# Mutating a nanobody against a bacterial thioesterase

The target is a bacterial thioesterase: MPKITFELQVYPFDIDFIGHVNNSVYIQWMEIGRTKLLEAIGMPIQEIVQQGFAPVLVETNIVYKTPLYLGECVQVEMWISQLKNVSAIMQFCFYNQQRILAAQGWQKGLFVDKQTLRPRRLGSEERSLFLPYVHSSVDAQGTNLLISAP

The starting nanobody, numbered sequentially along its chain: QVQLVESGGGSVQAGGSLRLSCAASGNTSSIKSMGWFRQGPGKEREGVASIWTINGAAYYTDSVKGRFTISQDNAKNTIYLQMNSLKPEDTAMYFCAGRRILFGRFSDEKDYDYWGRGTQVTVSS

Folding the sequences together gives this model.
């Protein structure tokens, strides 16, 4: 079962004055993951927008476990833990170079019609593009990460 | 300026198999999904199967699930419909279609931009 995986480098502009990656930077990293997912399933954001729709977020949850520091390489894993007719819950794990879980979280997203701003229901055909990325959460120790997300 | 050309139609007895092909040519890079429609005698045209060109994910109408398989060969810009366990009610003119939109329905003809001329499939009892 594929996941979206990628690496990021920590740059000085990611660091707060305490020397840790700023908590808000993880939100930007999550957006990179969502962008890569949409590209992988053939729904790049610019084409979605050209067709009159937009991907939007309604919720974000992040738990910060271990700080990340300047110069580190961050390994990101992303997948879908719940796919409904209207929305999806996307899971994220951020690992440091030693494969220690530095942060984890989830986002709930959906598509809206740009003109009306109302949610766009995903049909069976659209959902079939996402299904390869839908699976159970597992952490670095093999523990099931099925959290009661909304 | 996309052309879709079907082939592989013909006559078979019930229980038999046929494989339809649809070759796409021209400016095909904008096509997001391709599929098959059919129109039987005295019936409205209906969607049969569709496939996402990016990853090959497929969708089928209920009456053909388990019997028909849609597939693609991206190197040849061609899709196929393998039709097994054919029944007389599968008798129809089969049309290849392509669409550019992401948020359409495989069964809605107005969502498709390109159409082939059709190939006849006849299943005798």
């Amino acid at each position: 079962m594929p996941k979206i995986t990628f690496e990021l480098q920590v740059y000085p502009f990611d660091i707060d004055f305490i020397g840790h990656v700023n908590n808000s930077v993880y939100i930007q990293w999550m957006e990179i993951g969502r962008t890569k997912l949409l590209e992988a399933i053939g729904m790049p954001i610019q084409e979605i927008v050209q067709q009159g729709f937009a991907p939007v977020l309604v919720e974000t949850n992040i738990v910060y476990k271990t700080p990340l520091y300047l110069g580190e390489c961050v390994q990101v894993e992303m997948w879908i833990s719940q796919l409904k007719n209207v929305s999806a819950i996307m899971q994220f794990c951020f690992y440091n170079q030693q494969r220690i879980l530095a942060a984890q979280g989830w986002q709930k997203g959906l598509f809206v019609d740009k003109q009306t701003l109302r949610p766009r229901r995903l049909g069976s055909e659209e959902r079939s593009l996402f299904l390869p990325y839908v699976h159970s959460s597992v952490d670095a120790q093999g523990t099931n990460l099925l959290i009661s997300a909304p | 300026q996309v052309q879709l050309v079907e082939s592989g139609g013909g006559s078979v007895q019930a229980g038999g198999s046929l494989r339809l092909s649809c070759a796409a040519s021209g400016n095909t890079s904008s096509i997001k999904s391709m599929g098959w429609f059919r129109q039987g005698p005295g019936k409205e045209r209906e969607g049969v199967a569709s496939i996402w060109t990016i990853n090959g994910a497929a969708y089928y109408t209920d009456s053909v699930k388990g019997r028909f398989t849609i597939s693609q060969d991206n190197a040849k810009n061609t899709i196929y419909l393998q039709m097994n366990s054919l029944k007389p009610e599968d008798t129809a003119m089969y049309f290849c279609a392509g669409r550019r939109i992401l948020f359409g329905r495989f069964s809605d003809e107005k969502d498709y931009d390109y159409w082939g001329r059709g190939t006849q499939v006849t299943v005798s009892s």

All structures and binding effects described here come from computation, not from measurement.

## CDR3 and CDR2 at the target's nonpolar surface

The first step mutates Leu102 to Ile and Asp111 to Asn, both in the nanobody's CDR3, and comes out ahead of the starting design in the prediction. Leu102 rests against the target's Met43 and Gln51. Isoleucine, which branches closer to the backbone, rests against Met43 and Leu129 while keeping the backbone hydrogen bond to Gln51. Position 111 has no lasting target contact in either form.

Other binder contacts shift too. Lys32 gains a hydrogen bond to the backbone of target Gly42 and Phe103 reaches target Leu122, while Ser50 loses its hydrogen bond to target Glu125. A better nonpolar fit at 102 is plausible, but the two mutations cannot be judged separately. Both carry forward.

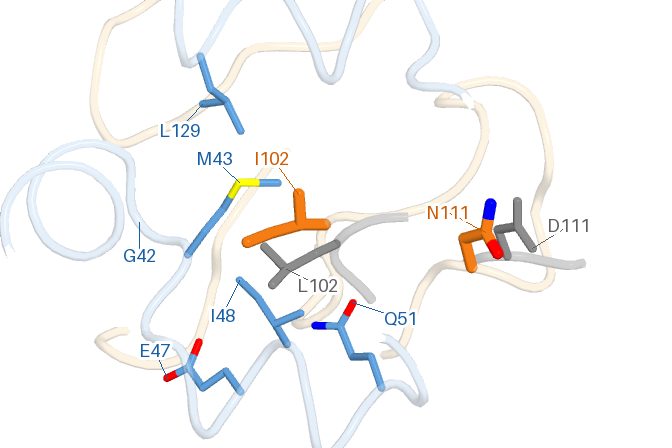
Leu102 to Ile and Asp111 to Asn, with old side chains in gray, new ones in orange, and target residues including Met43, Gln51 and Leu129 in blue. The close-ups each come from a single predicted structure, whose polar contacts are dashed; the text counts only contacts that most of the models share.

Next, Ile54 to Val in CDR2 finishes about level with the best design so far. Either side chain lies against the target's Ile41, so isoleucine's extra carbon seems to add little there. Ile54 stays.

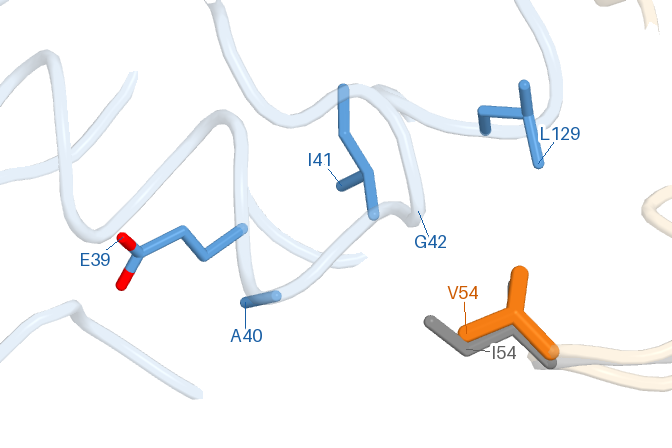
Ile54 to Val, with the target's Ala40, Ile41, Gly42 and Leu129.

Mutating Trp52 to Lys, also in CDR2, puts the design far behind in the prediction. Tryptophan spreads its ring over the target's Glu125 and Leu129, and hydrogen-bonds to Ser128 and the Glu125 backbone. With lysine, the nanobody cannot be placed reliably on the target. A positive charge near a glutamate looks attractive, but a thin, flexible chain probably cannot replace that broad ring. Trp52 is retained.

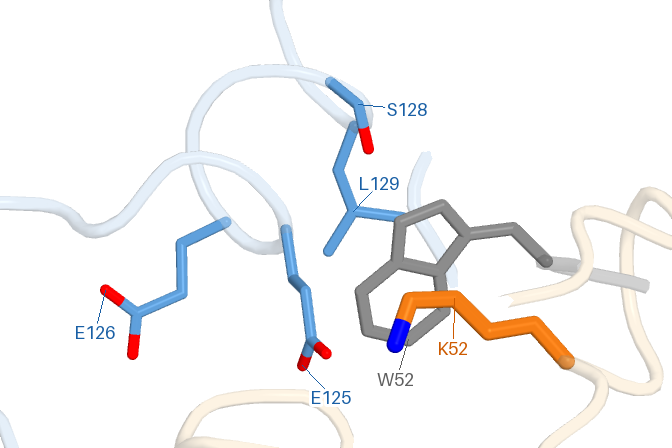
Trp52 to Lys, with the target's Glu125, Glu126, Ser128 and Leu129.

## Around the target's Glu125

Arg105 to Ser, in CDR3, leaves the prediction essentially unchanged. Both residues only graze the target's Glu125, which suggests that the arginine's charge does little for the interface. Opposite charges can be neighbors without forming a salt bridge. The mutation is not kept.

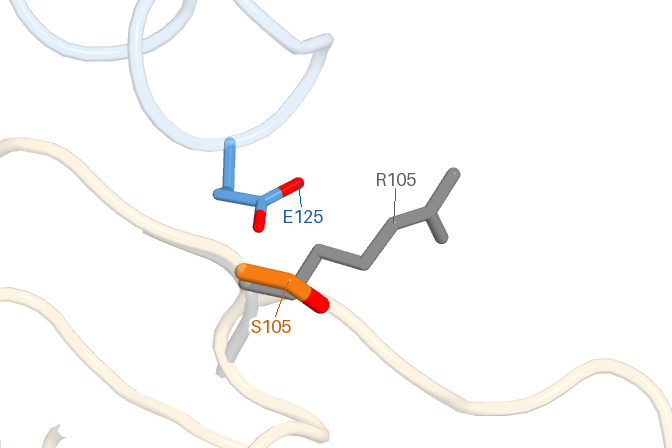
Arg105 to Ser, with the target's Glu125.

With Ser33 to Lys in CDR1, the design comes out ahead. The short serine has no consistent contact with the target, whereas lysine reaches its Glu125 and forms a salt bridge, the likely source of the gain. Meanwhile, the binder's Phe103 picks up contacts with target Gln51 and Glu126 and gives up those with Phe111, Arg120 and Leu122. Lys33 joins the best design so far.

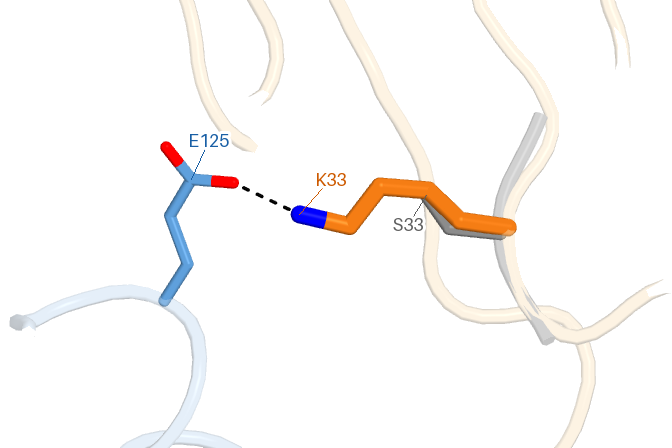
Ser33 to Lys, with the target's Glu125.

The next step, Arg105 to Lys, comes out neither ahead nor behind. Lysine preserves the positive charge but, like arginine, merely brushes the target's Glu125. The side chain that helps at binder position 33 thus does nothing evident from this part of CDR3, and Arg105 remains.

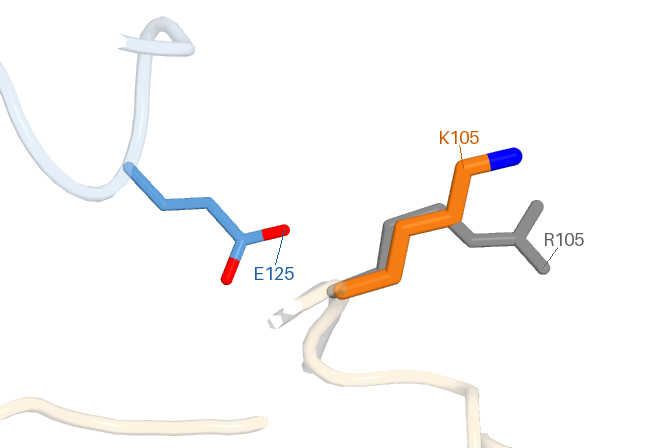
Arg105 to Lys, with the target's Glu125.

## The aromatic side chains of CDR2 and CDR3

Together, Trp52 to Tyr and Phe103 to Leu fall behind the best design so far. In CDR2, tyrosine still covers the target's Glu125 and Leu129 and bonds to the Glu125 backbone, but lacks tryptophan's hydrogen bond to Ser128. In CDR3, leucine meets the same target residues as phenylalanine: Met43, Ile48, Gln51, Phe53 and Glu126.

The binder's Tyr59 also loses its hydrogen bond to target Ser124 and its contact with Ser128, although its Ile102 gains contact with target Gly42 and Leu129. A looser hold around Ser128 or a less complete fit at 103 could explain the setback. Neither mutation is kept.

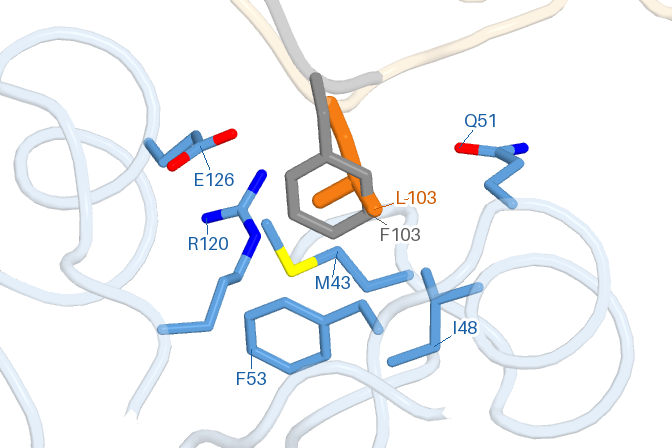
Phe103 to Leu, with the target's Met43, Ile48, Gln51, Phe53 and Glu126.

Combining Tyr59 to Trp in CDR2 with Arg105 to Ser and Phe106 to Leu in CDR3 leaves the design far behind. Beforehand, Tyr59 lies along the target's Ser124, Glu125 and Ser128, and the binder's Phe106 holds Glu125 through packing and a backbone hydrogen bond. The mutant yields no trustworthy complex for comparison. Since Arg105 to Ser was neutral in an earlier design, suspicion falls on the larger ring at 59, the missing ring at 106, or both. All three are dropped.

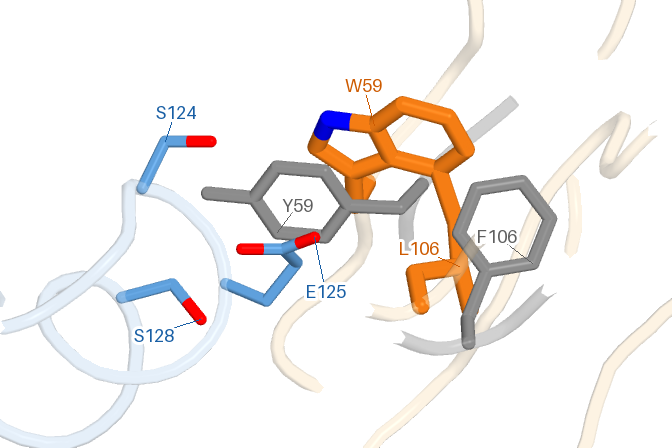
Tyr59 to Trp and Phe106 to Leu, with the target's Ser124, Glu125 and Ser128.

Trp52 to Arg, Ile102 to Tyr and Phe103 to Ile, made in one step, also come out far behind in the prediction. They replace the CDR2 ring over target Leu129 and the CDR3 side chains against target Met43, and the nanobody's placement becomes uncertain. Arginine at 52 recalls the earlier result with lysine, but added bulk at 102 or the lost ring at 103 may also matter. The best design so far stands.

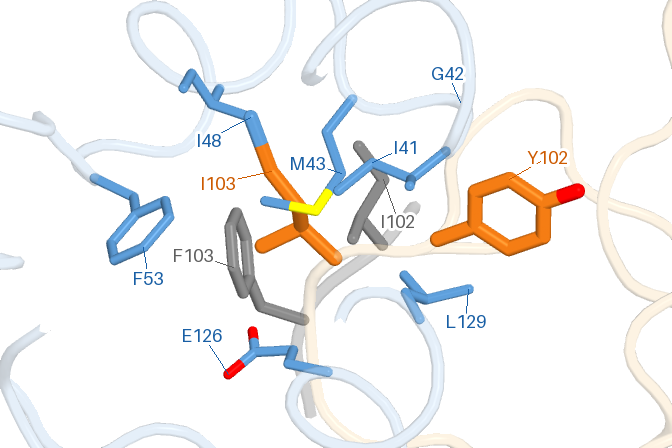
Phe103 to Ile and Ile102 to Tyr, with the target's Met43, Ile48, Phe53, Glu126 and Leu129.

The following step brings together Ile54 to Val, Tyr59 to Glu and Phe106 to Trp, and it comes out ahead. In CDR2, Val54 keeps the contact with target Ile41, while Glu59 touches only target Glu125, giving up tyrosine's contacts with Ser124 and Ser128. In CDR3, Trp106 preserves the packing and backbone hydrogen bond to Glu125. The binder's Ile101 loses contact with target Gln51, and its Gly104 loses a backbone hydrogen bond to target Glu126.

These contacts do not explain the gain, especially with one glutamate now beside another. Valine alone made no difference earlier, which points tentatively to 59 or 106. All three mutations carry forward.

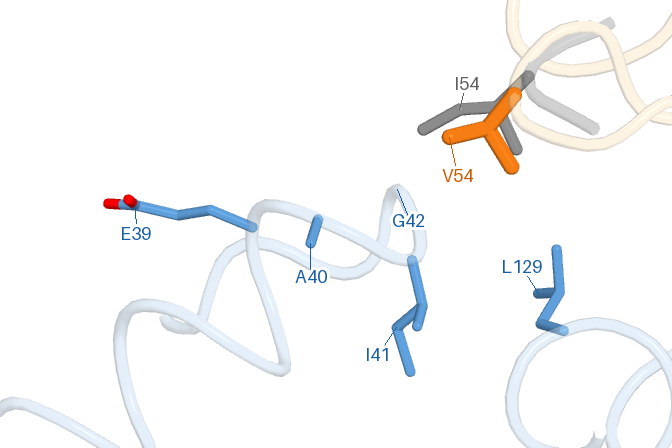
Ile54 to Val, with the target's Glu39 through Gly42 and Leu129.

## Side chains facing the target's Ile41 and Glu125

Val54 to Phe sends the design far behind in the prediction. Valine sits against the target's Ile41, but with phenylalanine no dependable binding arrangement emerges. Given that valine and isoleucine perform alike, this CDR2 site appears to suit a compact, branched side chain and may lack room for a ring.

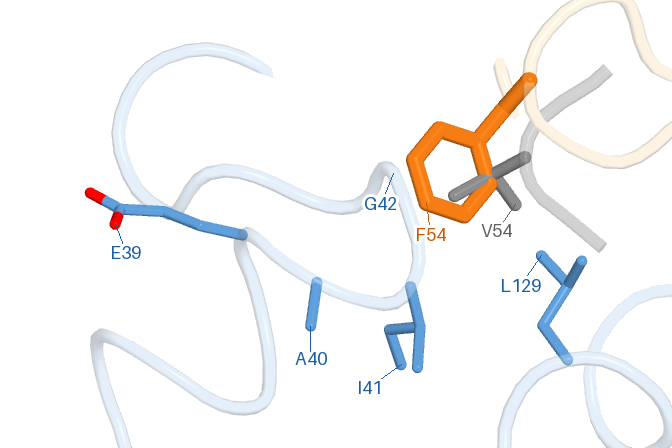
Val54 to Phe, with the target's Ala40, Ile41, Gly42 and Leu129.

In CDR1, Lys33 to Arg comes out behind the best design so far. Both residues form a salt bridge with the target's Glu125, so the contacts alone do not account for the difference. Arginine's broad, flat charged group may fit less comfortably than lysine's small amino group. The design keeps Lys33, as well as Val54.

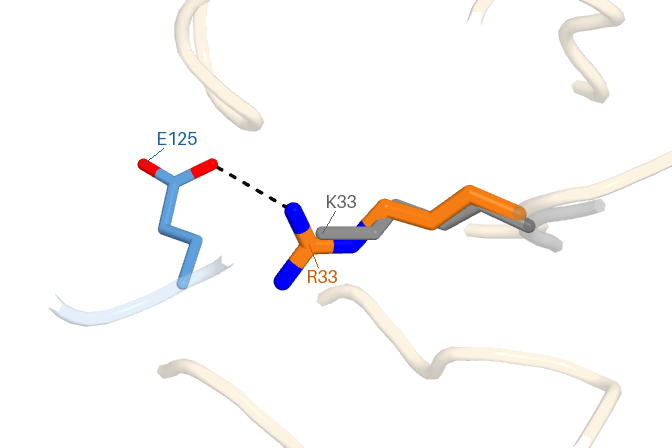
Lys33 to Arg, with the target's Glu125.

## Along CDR3 and across to CDR1

A step confined to CDR3 mutates Phe103 to His, Arg105 to Gln and Trp106 to Lys, and lands far behind. Phe103 had nestled among the target's Met43, Ile48 and Phe53, and the binder's Trp106 had covered target Glu125. The new complex is too uncertain to read. Polar histidine may suit those greasy neighbors poorly, and lysine may not replace a ring's packing, although neither effect is isolated. None of the three is kept.

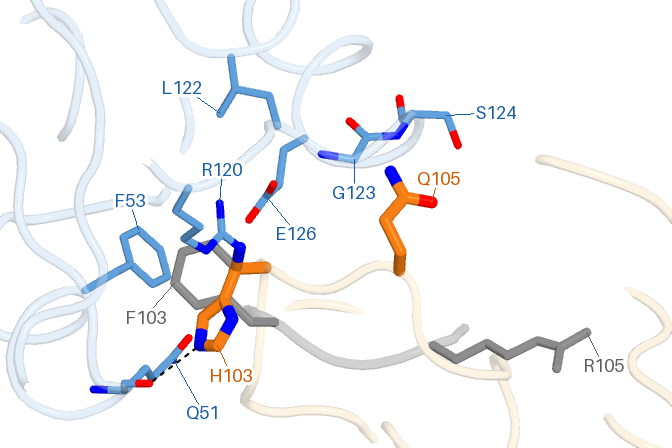
Phe103 to His and Arg105 to Gln, with the target's Gln51, Phe53, Arg120 and Glu126.

Pairing Lys33 to Tyr in CDR1 with Ile102 to Val in CDR3 also comes out far behind, and no convincing placement is found. Tyrosine cannot supply lysine's salt bridge to target Glu125, and valine offers less surface than isoleucine to target Met43. Either loss could contribute, and both mutations are discarded.

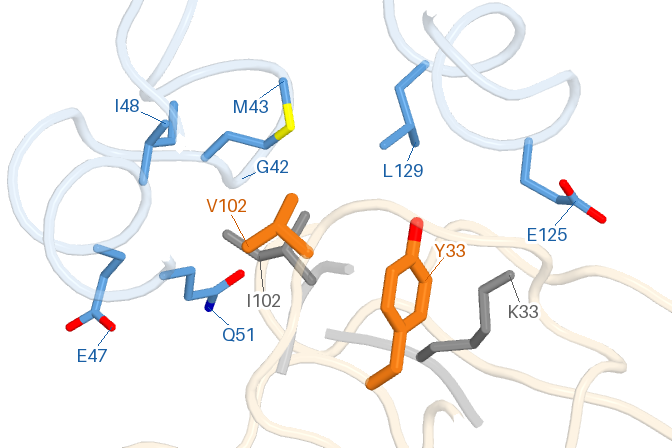
Ile102 to Val and Lys33 to Tyr, with the target's Met43, Gln51 and Glu125.

Arg105 to His ends roughly even with the best design so far and is not adopted. Histidine skims the target's Glu125 just as arginine does. Taken with serine and lysine, this suggests that the side chain at this CDR3 position matters little to the interface.

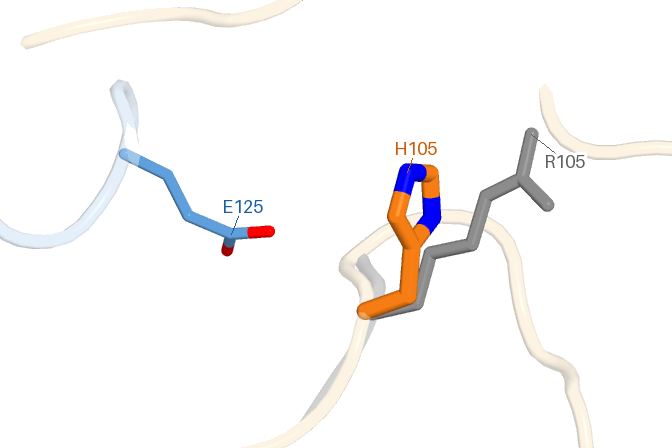
Arg105 to His, with the target's Glu125.

## The whole interface

The best design overall carries Ser33 to Lys, Ile54 to Val, Tyr59 to Glu, Leu102 to Ile, Phe106 to Trp and Asp111 to Asn. It comes out far ahead of the starting nanobody in the prediction, with a confidently modelled interface.

Its sequence is: QVQLVESGGGSVQAGGSLRLSCAASGNTSSIKKMGWFRQGPGKEREGVASIWTVNGAAEYTDSVKGRFTISQDNAKNTIYLQMNSLKPEDTAMYFCAGRRIIFGRWSDEKNYDYWGRGTQVTVSS

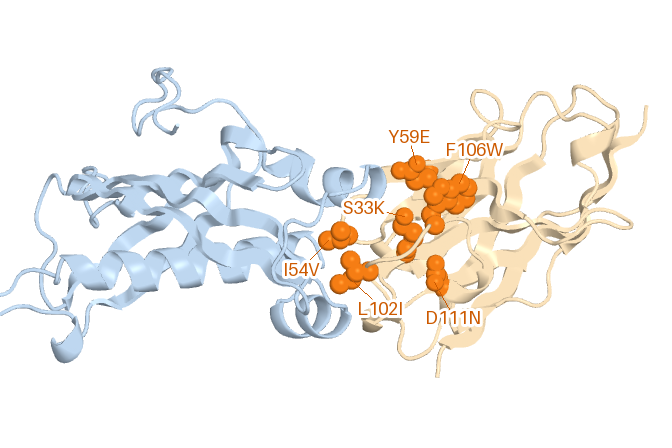
The final complex, with the target in pale blue, the binder in pale orange and the side chains that differ from the start as orange spheres.

Against this target, the predictions favor a binder that combines nonpolar packing with a hold on the helix bearing Glu125. On the nonpolar side, the binder's Phe103 meets target Met43, Ile48 and Phe53, its Ile102 also meets Met43, and both make backbone hydrogen bonds to target Gln51. Valine or isoleucine at binder position 54 suits target Ile41. The binder's Lys32 pairs with target Glu47, although no step tests its importance.

At the helix, the predictions favor lysine at binder position 33 for the salt bridge and tryptophan at 52 for packing and hydrogen bonding. Every leading design has an aromatic ring at 106, but Trp106 and Glu59 are supported only as part of a combination. Binder position 105 tolerates varied side chains.

The predictions argue against lysine at 52, phenylalanine at 54 and arginine in place of Lys33. With less certainty, because the evidence comes from combined mutations, they also argue against giving up the binder's phenylalanine at 103 or its ring at 106.